# Binder edits at the surface of NAD(P)H-quinone oxidoreductase subunit N

Target sequence: MALLTTGKSFIRTVEKSGAVAVYAPLEGGFEGRYVRRLRCSGYSVVNLTARGLGDVAAYLTQYHGIRPPHLGKKDIAGSGAAVGLRYYVPGIASYQLENLPQKSKGIILWIIEGFVLSRQEQEYLVSLTQDNPQIKVVVEMGGDRQFSFKPLADLLV

Starting binder sequence: HDDEVDVEVTVDLDKVSSENYVEYEGKTVYAVEHTDDDGDVYDVFILRMESGRFMTFVIDRRTGKLLPVGKFKEDGNVVTIRFRKRQ

Folding the sequences together gives this model.
Amino acid sequence: MALLTTGKSFIRTVEKSGAVAVYAPLEGGFEGRYVRRLRCSGYSVVNLTARGLGDVAAYLTQYHGIRPPHLGKKDIAGSGAAVGLRYYVPGIASYQLENLPQKSKGIILWIIEGFVLSRQEQEYLVSLTQDNPQIKVVVEMGGDRQFSFKPLADLLV
Amino acid sequence: HDDEVDVEVTVDLDKVSSENYVEYEGKTVYAVEHTDDDGDVYDVFILRMESGRFMTFVIDRRTGKLLPVGKFKEDGNVVTIRFRKRQ
Repeated sequence: MALLTTGKSFIRTVEKSGAVAVYAPLEGGFEGRYVRRLRCSGYSVVNLTARGLGDVAAYLTQYHGIRPPHLGKKDIAGSGAAVGLRYYVPGIASYQLENLPQKSKGIILWIIEGFVLSRQEQEYLVSLTQDNPQIKVVVEMGGDRQFSFKPLADLLV
Repeated sequence: HDDEVDVEVTVDLDKVSSENYVEYEGKTVYAVEHTDDDGDVYDVFILRMESGRFMTFVIDRRTGKLLPVGKFKEDGNVVTIRFRKRQ
């Protein structure tokens, strides 16, 4: 009974605020339950870490021209040689949106280790959800004895 | 409960051979092939950006799908990433 009430409040807060900060016990289990609830509510959940993203904005929404050493060279023009092949990787949020099922409500970017995000990166994530209604964000900010959550924007006073 | 499993890749960047990395536009791109226990093959790109921060991409070779990286850890030039695949 109380767990269902908490889950309903969490989903409502994600949907209303767009970006939610979460504090949860380190023992685990809460992520799996709330990820499942979000999926059952009609969202695709994208699990990310705040580490190893480089610039968060670029990683989530920009194309990246990558020149990998081993993928070879393919584009040799008839009258001139190609300079080299770039492999273009879309931003992960843009990619997931382009591959959504027709009836999906959108994507949830579930980001662990959110404590490494700068204030500017947190502000970006809030803006991202405001500018893109199909993108929601859940950020794990740290451990706590009990699961708790609040809008991410509340941390940006 | 059984929908997704973790795949973990650890790369010592100092041991990546010269044909498997390139420097351009102020960044270093490492390309690593990983085969998991089920025989699934991944192309893993680890970019050391000009800022010193890392950006990582994982592509499932069979499907061409871009997989999100769910965990990242660095210890000097040893990089560990974790991503999920659906069973």

The target was NAD(P)H-quinone oxidoreductase subunit N from Picosynechococcus sp., and the binder was an 87-residue minibinder. Binder strand 4 paired with the backbone of target G52 to G54 and laid side chains against target Y59, H64, I66 and V89. The following binder loop reached target I92 and Y95, while an N-terminal loop lay beside target R67 and P69.

All structures and effects came from comparing computed predictions, not from measurements. Each round edited the best binder so far, called the baseline.

## Strand 4 and the N-terminal loop

Round 1 changed V to D at position 22, A to S at position 31 and M to L at position 55. V22 and A31 had rested on target P69, and M55 on target L53, G54, Y59 and H64. With these edits, predicted binding appeared diminished, and they were dropped. No reliable pose emerged. Branched leucine may have fitted less well than flexible methionine, but no edit was isolated.

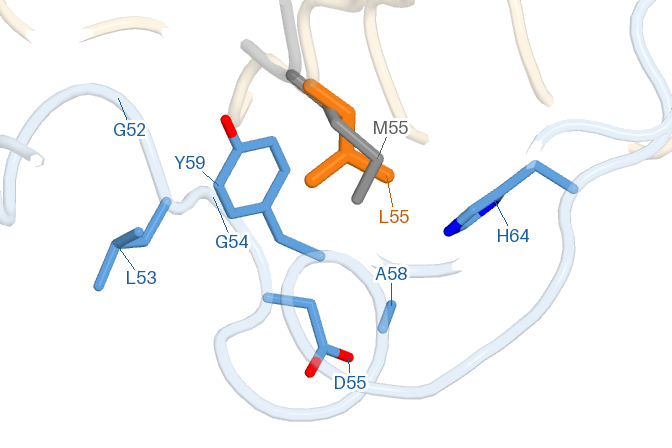
M to L at position 55 near target L53, G54, Y59 and H64, with the old side chain gray, the new one orange and target residues blue. Each close-up shows one of several predicted models, with close polar atoms joined by dashes; the discussion ignores those that don't recur across predictions.

Round 2 changed F to Y at position 54, whose backbone hydrogen-bonded to target L53 and G54. In a word, the predicted effect was neutral, and the baseline stood. Y54 retained the bond to G54. Because this position bound through its main chain, an added hydroxyl probably had little to offer.

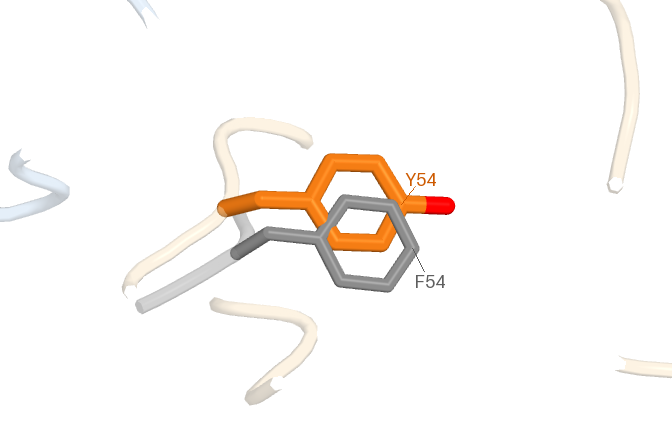
F to Y at position 54, with no target residue near enough to draw.

Round 3 changed R to N at position 53. The arginine had contacted target G54 and formed a salt bridge with target E121. Compared with the baseline, the edit produced tighter predicted binding and was kept. N53 only grazed G54 and lost the salt bridge, so the contacts did not explain the gain.

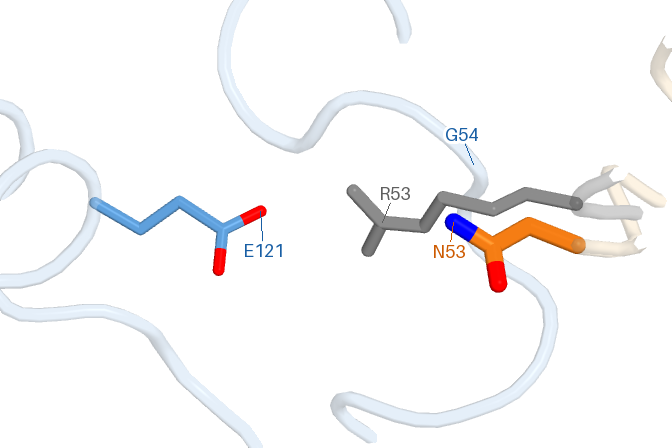
R to N at position 53, beside target G54 and E121.

Round 4 repeated F to Y at position 54, now next to binder N53, where F54 had a backbone bond to target G54. Edit against baseline, the prediction read as equivalent, and F54 stayed. Y54 added a backbone bond to target L53, but the two rings again seemed interchangeable.

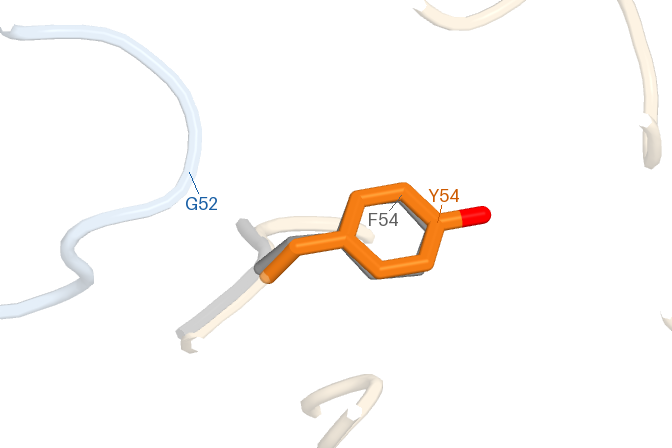
F to Y at position 54, beside target G52.

Round 5 changed E to D at position 19, Y to D at position 21 and V to S at position 22. V22 had lain against target P69, which the other two only brushed. In the presence of these edits, modelled binding appeared enhanced, and all were carried forward. D19 settled on P69, S22 had no stable partner, and binder D21 and E23 formed salt bridges with target R86. A more acidic loop plausibly suited this basic patch, though the credit belonged to the set.

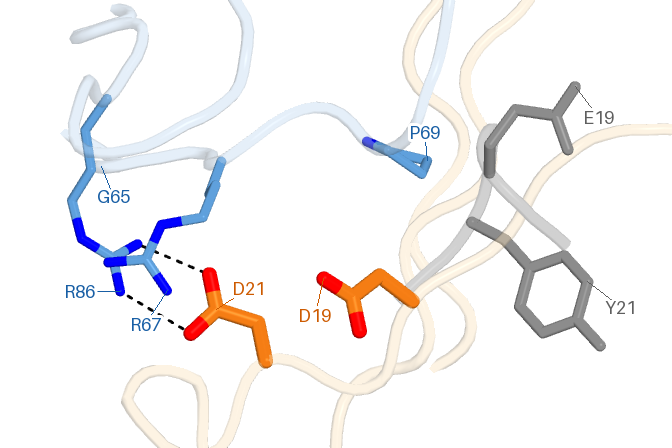
E to D at position 19 and Y to D at position 21 near target R67, P69 and R86, with the old binder overlaid on the new pose.

## Strands 4 and 5 and the loop between them

Round 6 changed V to Y at position 69, G to L at position 70 and K to T at position 71. V69 had paired with the backbone of target T49, and the other two lightly touched that strand. The predicted result, in short, was far worse, and the set was discarded. Y69 kept the pairing and reached target G52, L53 and Y59, while L70 met target N47. However, binder M55 and T56 lost their contacts with Y59, suggesting that the added bulk disturbed strand 4.

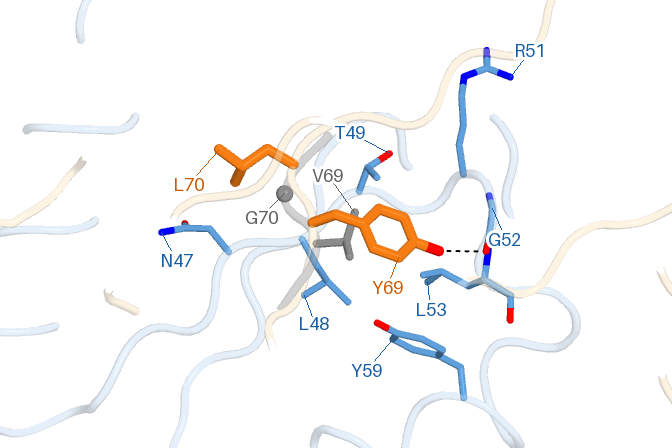
V to Y at position 69 and G to L at position 70, near target N47, T49, G52 and Y59.

Round 7 changed N to R at position 53, F to Y at position 54 and T to F at position 56. N53 had grazed target G54, while F54 and T56 made backbone bonds to target G54 and Y59, respectively. Relative to the baseline, the set gave tighter computed binding and was adopted. R53 regained target E121, Y54 paired with target R51, L53 and G54, and F56 both bonded to and covered target G52. Glycine leaves its backbone exposed to a flat ring, making F56 a plausible contributor, although it was not tested alone.

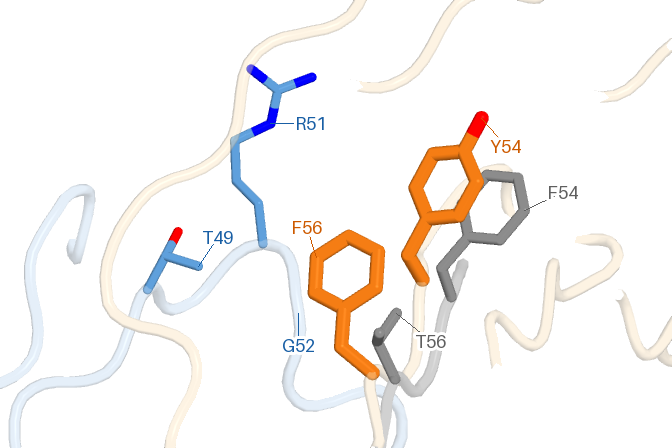
F to Y at position 54 and T to F at position 56, near target T49, R51 and G52.

Round 8 changed N to Y at position 20, P to V at position 68 and E to D at position 74. N20 had skimmed target K73, P68 had sat against target V46 and I92, and E74 had formed a salt bridge with target R51. Against the baseline, the prediction was far worse, and nothing was kept. The binder could not be placed reliably. Losing proline's rigidity or glutamate's reach could have been responsible.

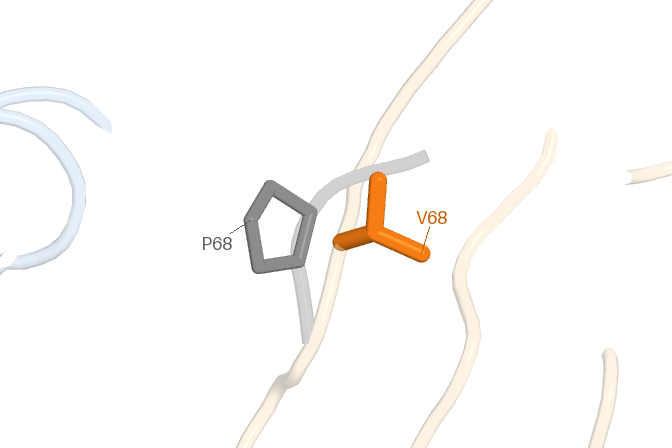
P to V at position 68, with the old binder overlaid on the new pose and no target residue near enough to draw.

## The rim and the hydrophobic centre

Round 9 changed K to Y at position 27 and K to L at position 71. K27 had lacked a stable partner, and K71 had brushed target T49 and I112. With both edits present, predicted binding appeared unaffected, so the baseline remained. Y27 just reached target G54 and D55, and L71 stayed marginal. Neither seemed to bury enough surface to benefit from being less polar.

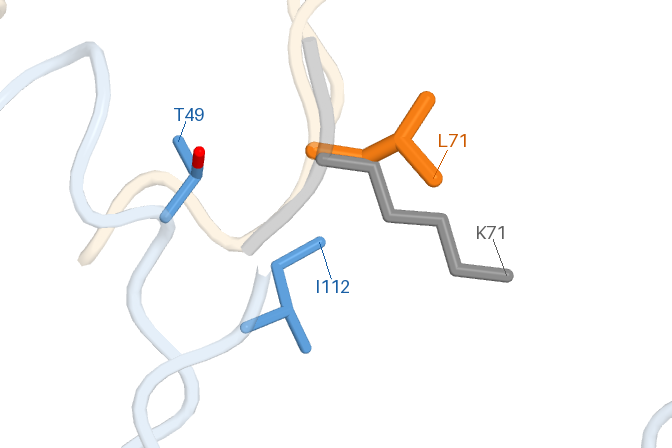
K to L at position 71, beside target T49 and I112.

Round 10 changed S to E at position 17 and D to Y at position 21. S17 had no lasting contact, and D21 in this baseline only grazed target R67. The computed effect was, in a word, neutral, and neither edit was retained. E17 lay along target P69 to G72, and Y21 contacted target R67, G80 and A82. Extra contacts between exposed loops may not have repaid the cost of ordering them.

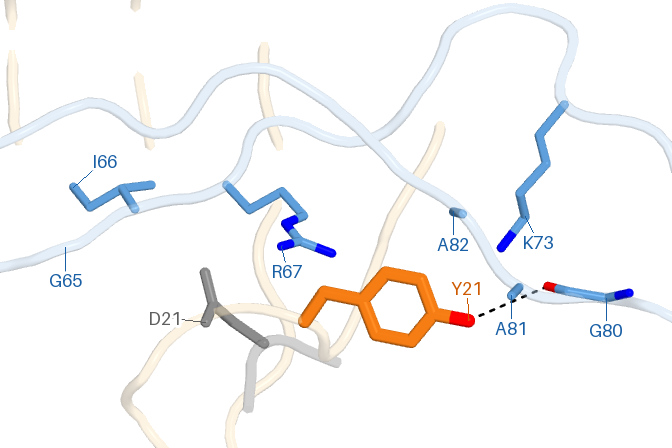
D to Y at position 21, near target R67, G80 and A82.

Round 11 changed G to N at position 26, A to S at position 31 and F to Y at position 57. G26 had no regular partner, A31 touched target P69, and F57 nestled among target Y59, H64, I66 and V89. Compared with the baseline, the edits produced equivalent predicted binding and were set aside. N26 remained unengaged, S31 hydrogen-bonded to target H70, and Y57 kept the ring contacts while bonding to H64. The new bonds perhaps only replaced bonds to water.

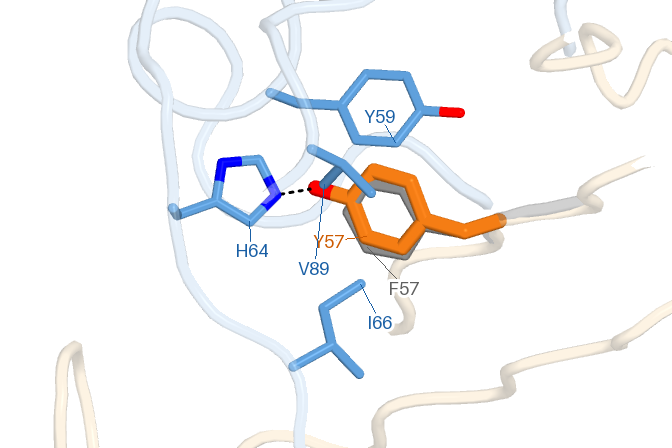
F to Y at position 57, among target Y59, H64, I66 and V89.

Round 12 changed K to Y at position 65, P to F at position 68 and K to M at position 71. P68 had rested on target V46 and I92, while K65 skimmed target Y95 and K71 skimmed target T49 and I112. Set against the baseline, the prediction read far worse, and the edits were rejected. No dependable pose remained. Proline had also been removed in round 8, which suggested, without proving, that it shaped this loop for the target.

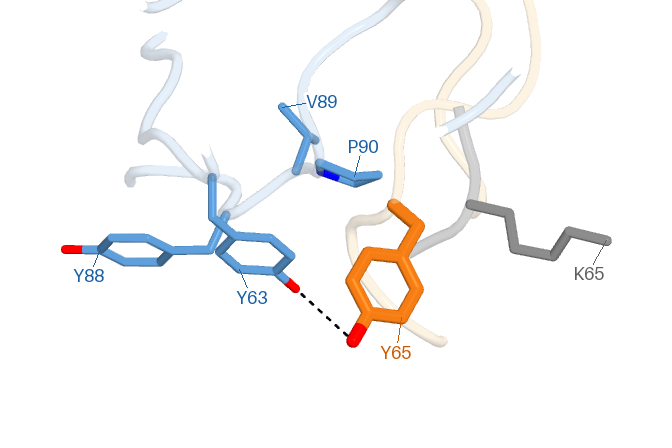
K to Y at position 65 near target Y63, Y88, V89 and P90, with the old binder overlaid on the new pose.

Round 13 changed K to Y at position 27 and D to F at position 43. K27 had been unengaged, and D43 had lightly touched target Y87. In their presence, modelled binding appeared slightly enhanced, and both edits entered the baseline. Y27 again only brushed target G54 and D55, whereas F43 lay against target I76. That nonpolar contact was the likelier source of the small gain, although neither edit was tried alone.

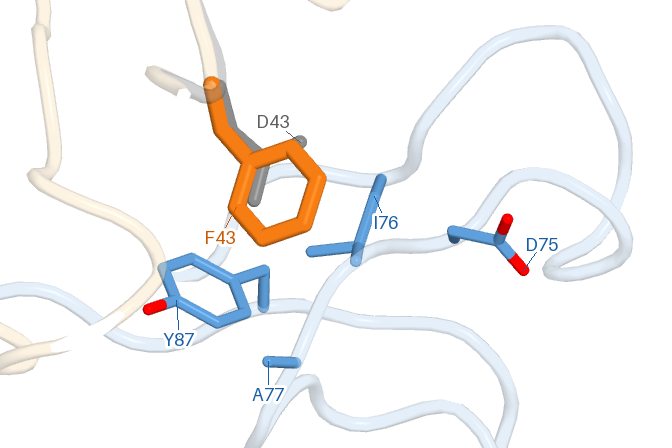
D to F at position 43, near target I76, A77 and Y87.

## The sheet face and its flanking loops

Round 14 changed F to L at position 57 and G to Y at position 70. F57 had spanned target Y59, H64, I66 and V89, while G70 grazed target N47 to T49 and I112. Summed up in a word, the prediction was worse, and the baseline held. L57 no longer reached I66 or V89, Y70 pressed on N47 and L48, and the binder shifted. An underfilled patch at 57, crowding at 70, or both could explain the loss.

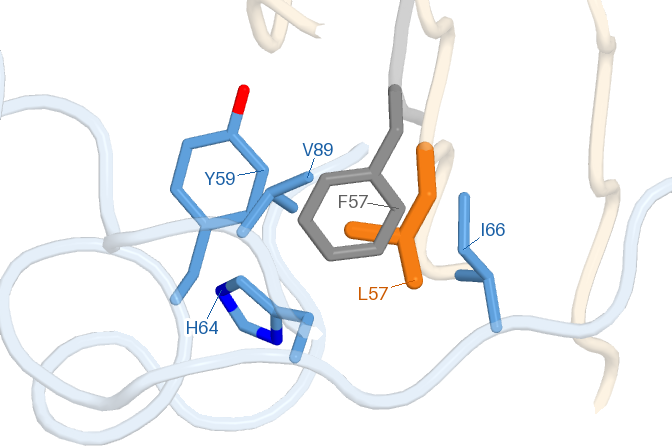
F to L at position 57, among target Y59, H64, I66 and V89.

Round 15 changed E to N at position 23, F to A at position 56 and K to I at position 65. E23 had leaned on target R86, F56 had covered target G52, and K65 had skimmed target Y95. Compared with the baseline, the set produced far looser predicted binding and was dropped. With no trustworthy pose, the cause stayed uncertain. Loss of the ring fitted round 7, but position 65 had also changed in round 12.

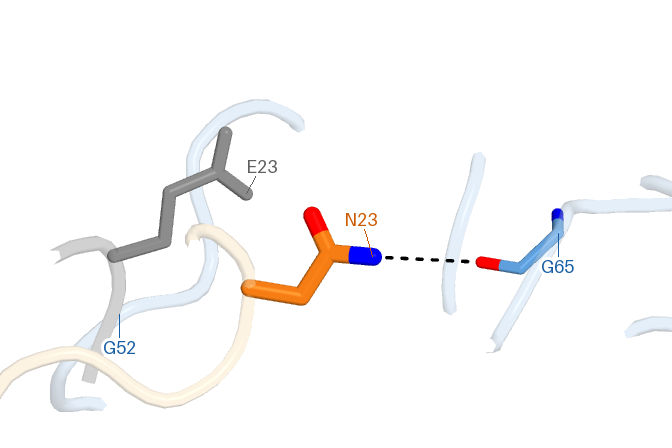
E to N at position 23, with target G52 and G65 drawn and the old binder overlaid on the new pose.

Round 16 changed A to V at position 31 and K to I at position 71. A31 by now only brushed target P68 and P69, as K71 did target T49 and I112. Edits against baseline, the computed result was equivalent, and neither was kept. V31 met P69, but binder D19 lost it, and I71 remained marginal. The gains and losses may have cancelled.

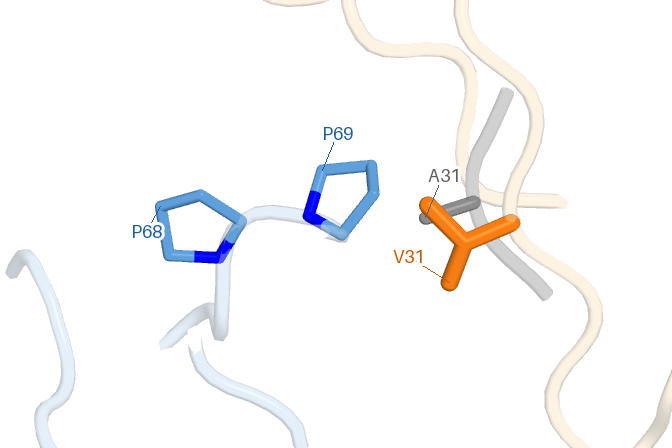
A to V at position 31, beside target P68 and P69.

Round 17 changed E to D at position 4, E to Y at position 33 and L to I at position 66. E4 had formed a salt bridge with target R39, E33 had no stable partner, and L66 had fitted among target V89, P90, I92 and Y95. With these edits, predicted binding appeared greatly diminished, and they were discarded. No reliable pose was found. A shorter acid, a bulky new ring or isoleucine's different branching could each have spoiled the fit.

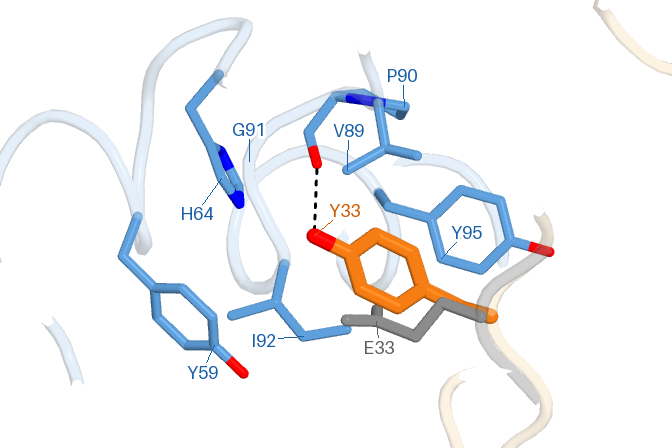
E to Y at position 33 near target Y59, V89, I92 and Y95, with the old binder overlaid on the new pose.

## The whole interface

The best design came from round 13 and was predicted to be far better than the start. It carried D19, D21, S22, Y27, F43, Y54 and F56, with position 53 back at arginine.

Final binder sequence: HDDEVDVEVTVDLDKVSSDNDSEYEGYTVYAVEHTDDDGDVYFVFILRMESGRYMFFVIDRRTGKLLPVGKFKEDGNVVTIRFRKRQ

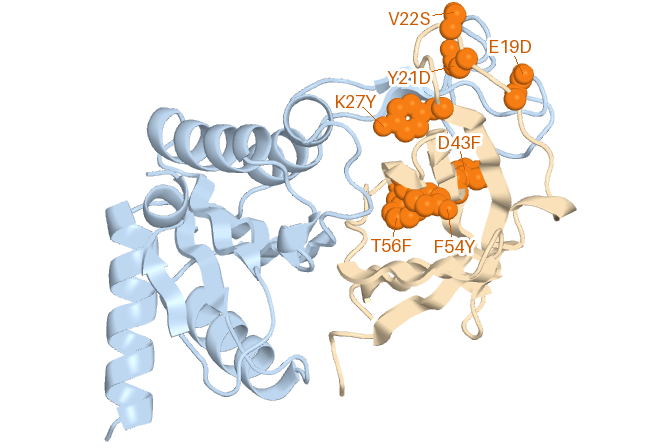
The final complex, with the target pale blue, the binder pale orange and side chains that differ from the start as orange spheres.

The predictions favored a binder strand paired with the backbone of target G52 to G54, carrying F or Y at 54, methionine at 55, a ring at 56 over target G52, and F or Y at 57 reaching target I66 and V89. They also favored retaining binder L66 and P68 against the nonpolar surface around target I92, acidic loop residues near target R86 and, more weakly, a hydrophobic residue at 43 beside target I76. Position 53 showed no clear need for its salt bridge.

The predictions disfavored sets that put bulk at binder positions 69 or 70, shrank the rings at 56 or 57, or replaced M55, K65, L66 or P68, while extra rim contacts often brought nothing. Because most edits came in groups, these preferences for individual positions remain inferences.